Our target was a Peptidase S26 domain-containing protein from Liliopsida, the monocot plants, and the sequence shown may be only one domain of it. The S26 family includes the signal peptidases, which clip signal peptides from exported proteins.

Target: MAWTNFGFWARSVPHRIRNIPWQSISSEAVGRCFLVAKFACFIHVTNNYVFGVALVHGPSMLPTLNLSGDVLLVDRVSTHLGNVSIGDVVLIQSPEDPKKIVTKRVTGLEGDSVTFLVNPVHGERSMPRTLVVPKDHVWVTGDNPLLSRDSRHFGSVPYALIKGKAFCRVWPPEGFGLLNKGG

The site combined strands, notably the stretch from Arg105 to Thr107 and the run from Gly111 to Leu117, with loops at Gly82 to Ile86, Val118 to Pro120 and Asn180 to Gly183. It offered greasy side chains, exposed backbone and some charge. The binder was an antibody Fv, a VH paired with a VL, numbered sequentially along each chain.

Starting design: VH: QVQLVESGGGVVQPGRSLRLSCAASGFSLSHSGMHWVRQAPGKGLEWVAIIYGSRSRTYYADSVKGRFTISRDNSKNTLHLQMNSLRAEDTAIYYCARNQIFITPHGVSYVLDVWGQGTTVTVSS VL: QSVLTQPPSVSEAPRQRVTISCSGSSSISGGLSMNWYQQFPGKAPKLLIYYNNYRLSGVSDRFSGSKSGTSASLAISGLQSEDEAYYYCAAFLRGVGSWVFGGGTKLTVL

Folding the sequences together gives this model.
Amino acid sequence: MAWTNFGFWARSVPHRIRNIPWQSISSEAVGRCFLVAKFACFIHVTNNYVFGVALVHGPSMLPTLNLSGDVLLVDRVSTHLGNVSIGDVVLIQSPEDPKKIVTKRVTGLEGDSVTFLVNPVHGERSMPRTLVVPKDHVWVTGDNPLLSRDSRHFGSVPYALIKGKAFCRVWPPEGFGLLNKGG
Amino acid sequence: QVQLVESGGGVVQPGRSLRLSCAASGFSLSHSGMHWVRQAPGKGLEWVAIIYGSRSRTYYADSVKGRFTISRDNSKNTLHLQMNSLRAEDTAIYYCARNQIFITPHGVSYVLDVWGQGTTVTVSS
Amino acid sequence: QSVLTQPPSVSEAPRQRVTISCSGSSSISGGLSMNWYQQFPGKAPKLLIYYNNYRLSGVSDRFSGSKSGTSASLAISGLQSEDEAYYYCAAFLRGVGSWVFGGGTKLTVL
């Protein structure tokens, strides 16, 4: 008794599946996948060539940036055009480790004369050095010089190593705002 | 050894133009940020303009924007300030000054380390 | 929005100590390092102090600077008659590339 009813049930399941408009669902699914792929491609291109988002870490930009957890908007067009000014916060490819991107502040432009102490941990015996920033280079310094490896250690940075200009913090919400305020 | 000497000051009527020059010796202007700073009679110092060494980027105080133009001539190692549409309140001693960047263990300092002796501009009718 | 505020004048007897104050809004003096310039009448300004308390090479150790919060100070010990001059505090606004000067303080040695 139960087997005849179950067998009838099993045969009717394929007919219910056959009534589903598989061609229409498949066409819509392909269209939605293509739309998602176009949107992902648009986001990828924008992030790499126009605007980006960067998660930053480290003590070198304290107190301007937190030790971790800051999310910055990055302008890549301005740096591609070489439009970098004193006070800009930039993402650079580290001259010391080409796989690392570090965040520093532009403190000198080409032609600027910069005077600094080499190895300030040793104190009074360090002699001041003066260097002129070469053509197509910038001088970068962390906002926390005691815990920053920057142009005092690896020299001026070519424009080609500047990967973007961070202009705005969008996370955390209490730190939301522009980064180029004051000196 | 490093020296700045201003020239081109004088007495002019309102609405006229005057061009100041600043001759640099002992260093190259093409590799230094340069400022003009003015001081009205009996008053304090007022920043006027900057030209950066790189790409000759310029910035101006709001009081002179659109009327004054800062420039440099690298072949003569001279800095210039073209002052148009002069007003009585532009009467001052005009100094050129060299920008320097001093990096300390505690942070970055921008300074005006070398000043010229100044040139006097008087705008009166 | 505010400029740097200095007293218009200070005076003190020779060999004493004098302090010249400089204050501004928290947006100006709270986040910026302070420079100090000396100007004799008829002469160009001369840099004395940079980054709040660093003396330029060749400046007497009688000159010292300090900064606490939005207030900066220039102190001159062992006051001499040749210290009689105008003293300006100044800050650089790197985002706009401009300088802000205090109104200046005339130091008189009595």

Everything here, structures and outcomes alike, was computed; nothing was measured. Each trial was compared with the running best, which at first was the starting design.

Trial 1 combined three substitutions: VH I103V, VH V108W and VL L32F. Effect on the binder's hold on the target: much looser, by prediction. In the running best, VH Ile103, in CDR-H3, packed against target Val114, Phe116, Trp139 and Arg152, while its backbone hydrogen-bonded with that of Thr115. VH Val108 covered Thr107 and Thr141, and VL Leu32, in CDR-L1, sat on Gly183. None of the three replacements could be placed reliably in the model. Bulky tryptophan may have fitted poorly where valine had been, but the trial cannot separate the three. The running best stayed put.

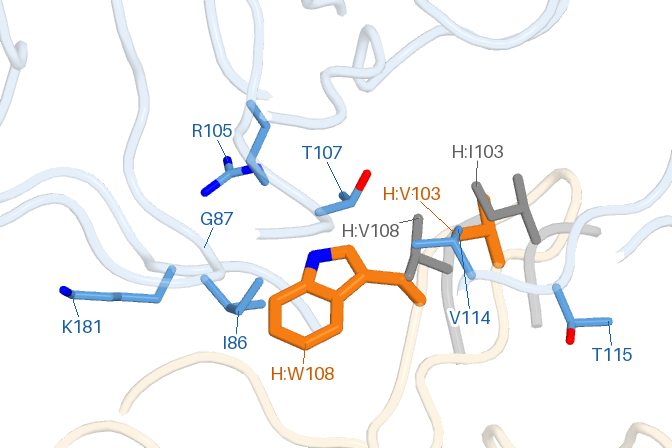
Close-up of VH I103V and V108W, with the old side chains in gray, the new ones in orange and target residues including Thr107, Val114 and Thr115 in blue. These views use one predicted model apiece and draw its polar contacts as dashes; a bond that most other predictions lack is treated as absent in the text.

Trial 2 paired VH R55K with VL R94S. With both in the sequence, predicted affinity was lower. VH Arg55, in CDR-H2, had hydrogen-bonded through its side chain to the backbone of target Gly82; Lys55 kept the positive charge but made only slight contact with Glu110. VL Arg94, in CDR-L3, had packed on Gly87, Arg105 and Gly183 and bonded to the backbone of Gly183, despite sitting near the like charge of Arg105. Ser94 bonded to the backbone of Lys181 and Gly182 instead, but was probably too short to keep the packing. Neither substitution was kept.

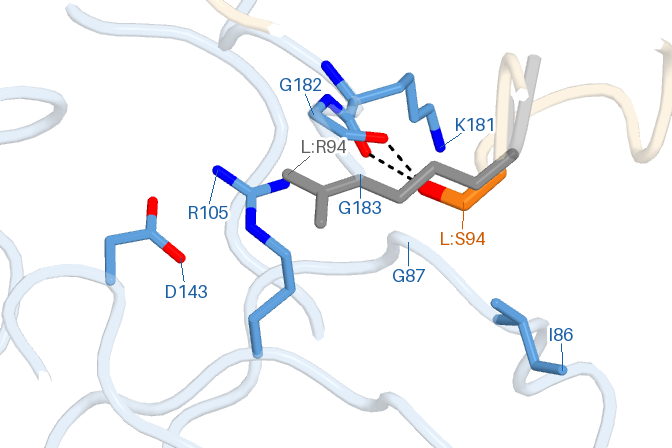
Close-up of VL R94S with target residues including Gly87, Arg105, Lys181 and Gly183.

Trial 3 was a single substitution, VH F102L. Carrying it, the binder was predicted to bind about like the running best. Phe102, in CDR-H3, had packed on target Thr115, and Leu102 did the same. The likely reading is that this contact needs a greasy side chain but not an aromatic one. The running best kept its phenylalanine.

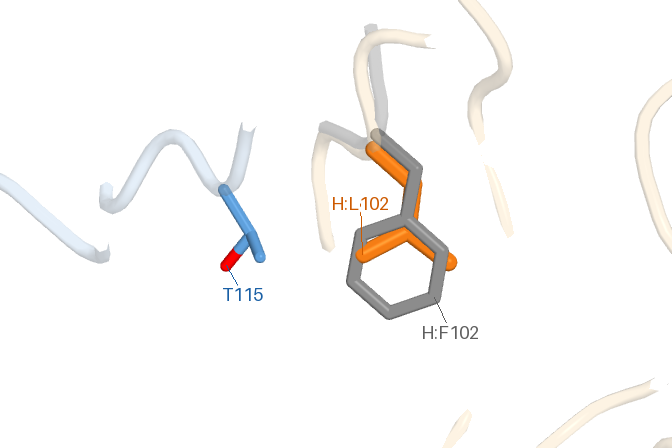
Close-up of VH F102L with target residue Thr115.

Trial 4 brought together VH G107A, VL L32M and VL G95A. Effect on the binder's hold: much looser, again as a prediction. Ala107 grazed target Pro145 just as Gly107 had, and Met32 still packed on Gly183. Ala95, in CDR-L3, now packed on Lys181, where Gly95 had only brushed Asn180 and Gly182. Nearby, VL Arg94 lost its packing on Arg105. These modest shifts don't explain so large a drop. All three substitutions were dropped.

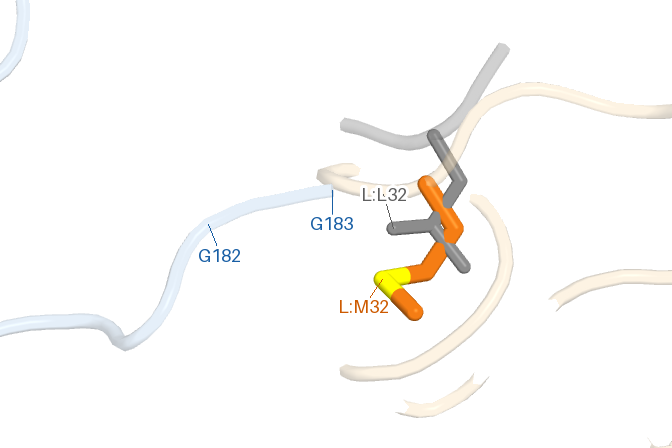
Close-up of VL L32M with target residues Gly182 and Gly183.

Trial 5 changed one residue, VH Y110L. Once it was in the sequence, predicted affinity was far lower. Tyr110, in CDR-H3, had packed on target Ile86 and Thr107, and its side chain had hydrogen-bonded to the backbone of Thr107. Leu110 could not be placed with confidence. Leucine is greasy but cannot make a side-chain hydrogen bond, which may be part of the cost. Tyr110 remained.

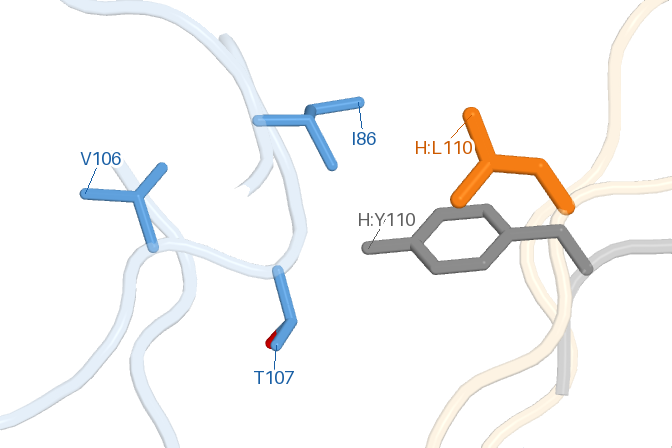
Close-up of VH Y110L with target residues Ile86, Val106 and Thr107.

Trial 6 carried VH S32G, VH V108P and VL R94P. With these three, the binder was predicted to bind about like the running best. Gly32, in CDR-H1, kept the backbone-to-backbone hydrogen bond that Ser32 had made with target Gly111. Pro108 held on to Thr107 but lost Thr141. Pro94 gave up all of Arg94's contacts for a light touch on Ile86. Elsewhere, VH Tyr52 gained packing and a hydrogen bond at Asp112, and VH Gln100 gained a hydrogen bond to Thr115. Those gains may have offset the losses. None of the three went forward.

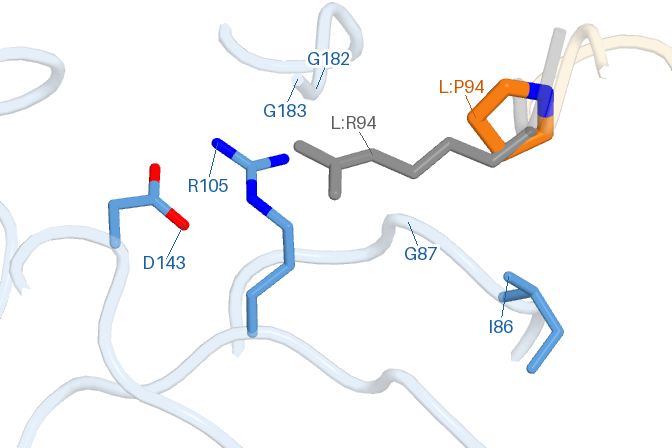
Close-up of VL R94P with target residues including Ile86, Gly87, Arg105 and Gly183.

Trial 7 was VL G97Q alone. Effect on the binder's hold on the target: tighter, as predicted. Gly97, in CDR-L3, had made no steady contact with the target; Gln97 hydrogen-bonded through its side chain to the backbone of Ile86. In the same loop, Arg94 gained a bond to the backbone of Lys181, and Gly95 a backbone-to-backbone bond with Asn180. A plausible reason is that glutamine supplied a polar side chain where glycine had none. G97Q joined the running best.

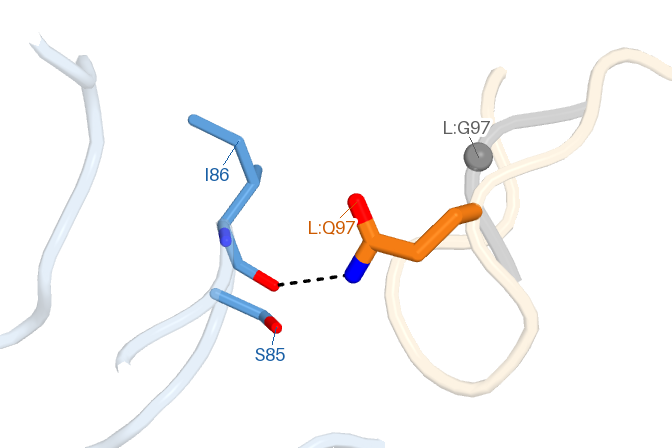
Close-up of VL G97Q with target residues Ser85 and Ile86.

Trial 8 paired VH Y52I with VH Y110S. Once both were in the sequence, predicted affinity was far lower. Tyr52, in CDR-H2, had packed on target Ile86 and Leu109, and Tyr110 had its contacts with Ile86 and Thr107. Neither replacement could be placed reliably. Serine is polar but small and has no ring to cover Ile86, which may have hurt, though the share due to Y52I is unknown. Both tyrosines stayed.

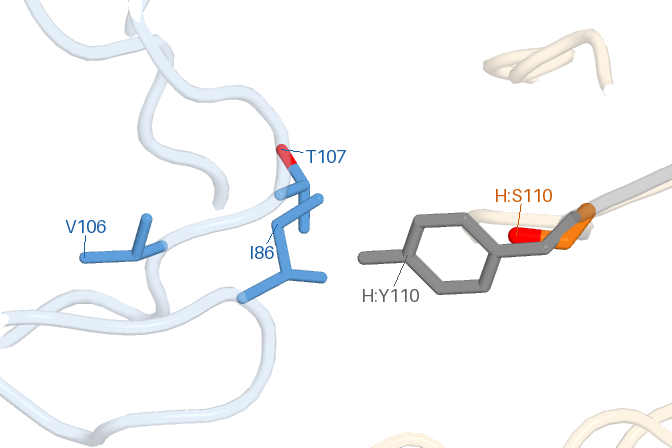
Close-up of VH Y110S with target residues Ile86, Val106 and Thr107.

Trial 9 combined VH S32G, VH G53V and VH P105Y. Carrying them, the binder was predicted to bind better than the running best. Gly32 again preserved the backbone bond with target Gly111. Val53, in CDR-H2, packed on Gly111, where Gly53 had only skimmed Glu110. Tyr105, in CDR-H3, packed on Leu117 and Pro120, where Pro105 had lightly touched Pro145 and Leu146. VH Arg55, Arg57 and Gln100 gained hydrogen bonds to the backbone of Leu81, to Ser85 and to the backbone of Ser113, while Ser54 lost its packing on Glu110. The larger side chains at 53 and 105 probably helped by covering more surface, but their shares cannot be split. All three were carried forward.

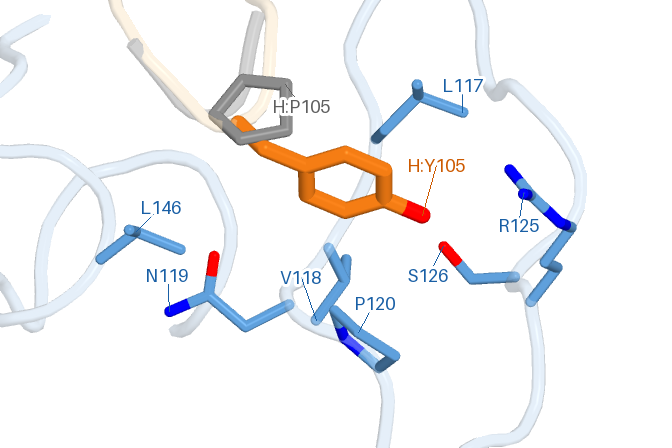
Close-up of VH P105Y with target residues including Leu117, Asn119 and Pro120.

Trial 10 put in VH R55G, VH Y105P and VL R94P. Effect on the binder's hold: looser, by prediction. Gly55 lost Arg55's bonds to the backbone of target Leu81 and Gly82. Pro105 kept Pro120 but let go of Leu117. Pro94 kept only its packing on Gly182, losing Arg94's hydrogen bonds. VH Ser54 lost Leu109, and VH Gln100 lost bonds to Thr115 and the backbone of Ser113. Glycine and proline have no polar side-chain group to replace what arginine offered, a likely factor. The running best was unchanged.

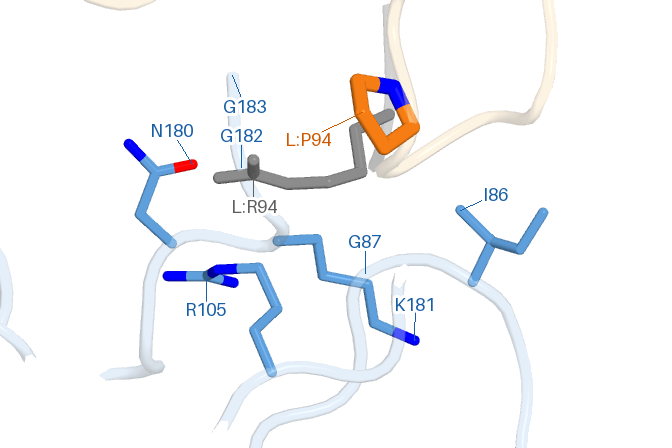
Close-up of VL R94P with target residues including Gly87, Arg105, Lys181 and Gly182.

Trial 11 joined VH G32F to VL L93I. With both in the sequence, predicted affinity was higher. Phe32 packed on target Ser113, though the backbone bond from position 32 to Gly111 disappeared. Next to it, VH His31 now bonded through its side chain to the backbone of Gly111 and through its own backbone to that of Ser113. VH Tyr110 gained packing on Thr107, while Gln100 lost its bonds to Ser113 and Thr115. Ile93, in CDR-L3, grazed Gly182 just as Leu93 had. Phenylalanine's added bulk may have helped, but the pair was never separated. Both moved into the running best.

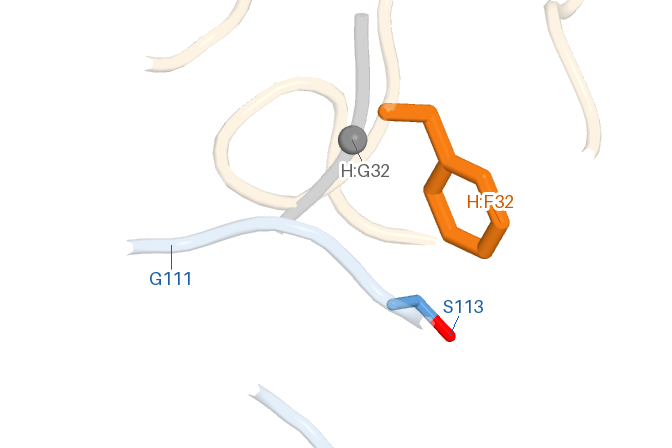
Close-up of VH G32F with target residues Gly111 and Ser113.

Trial 12 carried VH R55T, VH R57G and VL S33T. The binder was predicted to bind far worse than the running best. Arg55 had bonded to the backbone of target Leu81 and Gly82, and Arg57 to Ser85 and the backbone of Val84; Thr55 and Gly57 made no steady contact. Thr33 still only grazed Gly183. VH Tyr110 also lost packing on Thr107, and VL Arg55 came near the like charge of Arg125. The shorter side chains at 55 and 57 probably could not reach the loop. The arginines were retained, as was VL Ser33.

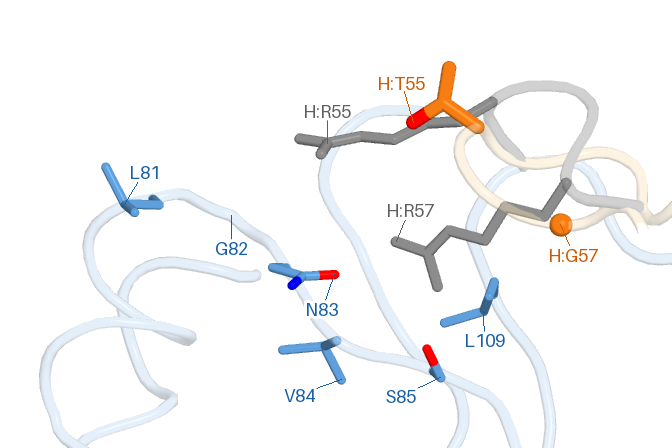
Close-up of VH R55T and R57G with target residues including Leu81, Gly82, Val84 and Ser85.

Trial 13 grouped VH F32L, VH Y110K and VL G95A. Effect on the binder's hold on the target: much looser, as modelled. Leu32 still packed on target Ser113, and Ala95 kept the backbone bond with Asn180. Lys110 merely skimmed Ile86, losing Tyr110's packing and its bond to the backbone of Thr107. VH Arg57 lost its bond to the backbone of Val84, and VH Ile101 its packing on Asp112 and Val114, while VL Arg94 gained a bond to the backbone of Gly183. Lysine has no aromatic ring to lay against Ile86, a possible reason. Nothing was carried forward.

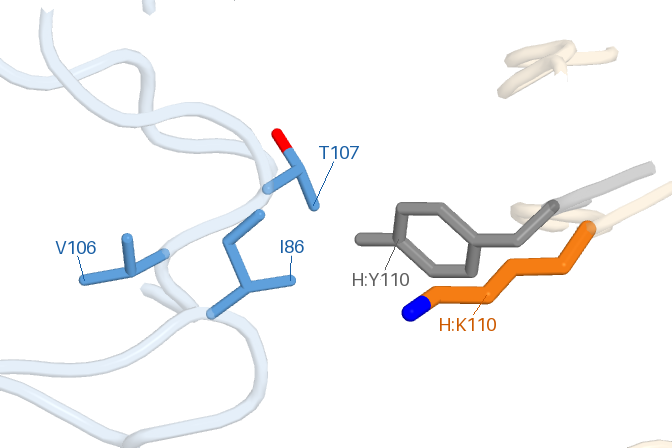
Close-up of VH Y110K with target residues Ile86, Val106 and Thr107.

Trial 14 combined VH Y105P, VH Y110R and VL I93L. Once these were in the sequence, predicted affinity was far lower. Pro105 kept target Leu117 but lost Asn119 and Pro120. Arg110 still packed on Ile86 and bonded to the backbone of Thr107, but no longer packed on Thr107. Leu93 touched Gly182 as lightly as before. Losing two tyrosine rings may have mattered, yet the surviving contacts leave the size of the drop partly unexplained. The running best held.

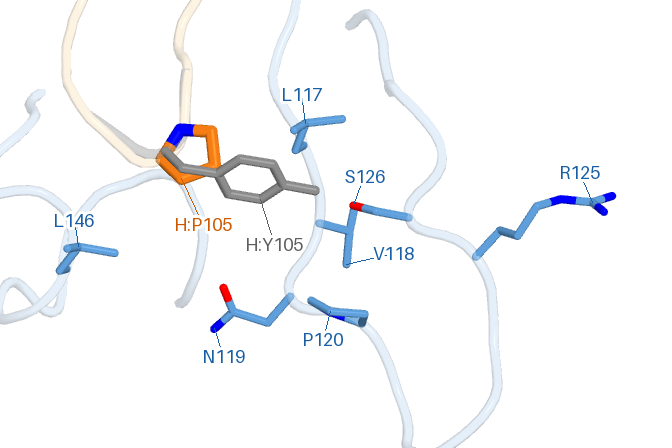
Close-up of VH Y105P with target residues including Leu117, Asn119 and Pro120.

Trial 15 paired VH R57S with VL R94Q. Carrying both, the binder was predicted to bind far worse than the running best. Ser57 made no steady contact, so the bonds to target Ser85 and the backbone of Val84 were gone. Gln94 packed only on Gly87 and bonded to the backbone of Asn180, giving up Arg94's wider contacts from Arg105 to Gly183. VL Phe92 also came off Gly183. Both replacements were shorter and uncharged, which probably cost reach. Neither was adopted.

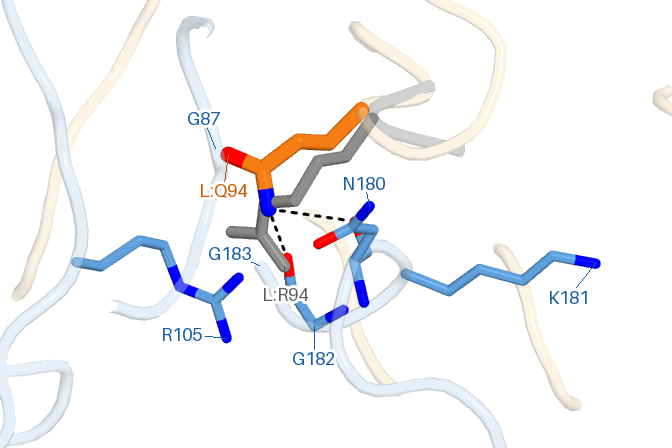
Close-up of VL R94Q with target residues including Gly87, Arg105, Asn180 and Gly182.

The overall best was therefore the design from trial 11, predicted to bind far better than the start. It carried VH S32F, G53V and P105Y, and VL L93I and G97Q.

Final design: VH: QVQLVESGGGVVQPGRSLRLSCAASGFSLSHFGMHWVRQAPGKGLEWVAIIYVSRSRTYYADSVKGRFTISRDNSKNTLHLQMNSLRAEDTAIYYCARNQIFITYHGVSYVLDVWGQGTTVTVSS VL: QSVLTQPPSVSEAPRQRVTISCSGSSSISGGLSMNWYQQFPGKAPKLLIYYNNYRLSGVSDRFSGSKSGTSASLAISGLQSEDEAYYYCAAFIRGVQSWVFGGGTKLTVL

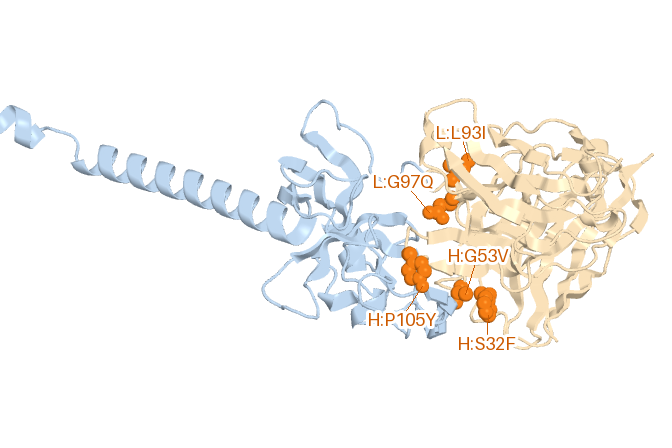
The whole final complex, with the target in pale blue, the binder in pale orange and the side chains that differ from the start as orange spheres.

So what does this target want? The predictions favor tyrosine at VH 110, where ring and hydrogen bond serve Ile86 and Thr107 together. Leucine alone was costly there, and serine, lysine and arginine all sat in sharply losing combinations. They favor arginine at VH 55 and 57, reaching the loop from Leu81 to Ser85; every replacement lost, though never in isolation. At VL 97, glutamine helped on its own, probably by bonding to the backbone of Ile86.

Larger side chains at VH 32, 53 and 105 look favorable over Gly111, Ser113 and the stretch from Leu117 to Pro120, but they arrived in company, so their separate worth is unsettled. VH 102 accepts phenylalanine or leucine against Thr115. VL Arg94 makes many contacts and is worth keeping, but not strictly required, since one combination with proline there held even. Be wary of trimming the CDR-H2 arginines or replacing Tyr110, and treat changes at VH Ile103 and VL Gly95 with caution: both appeared only in losing combinations, so their own effects remain unknown.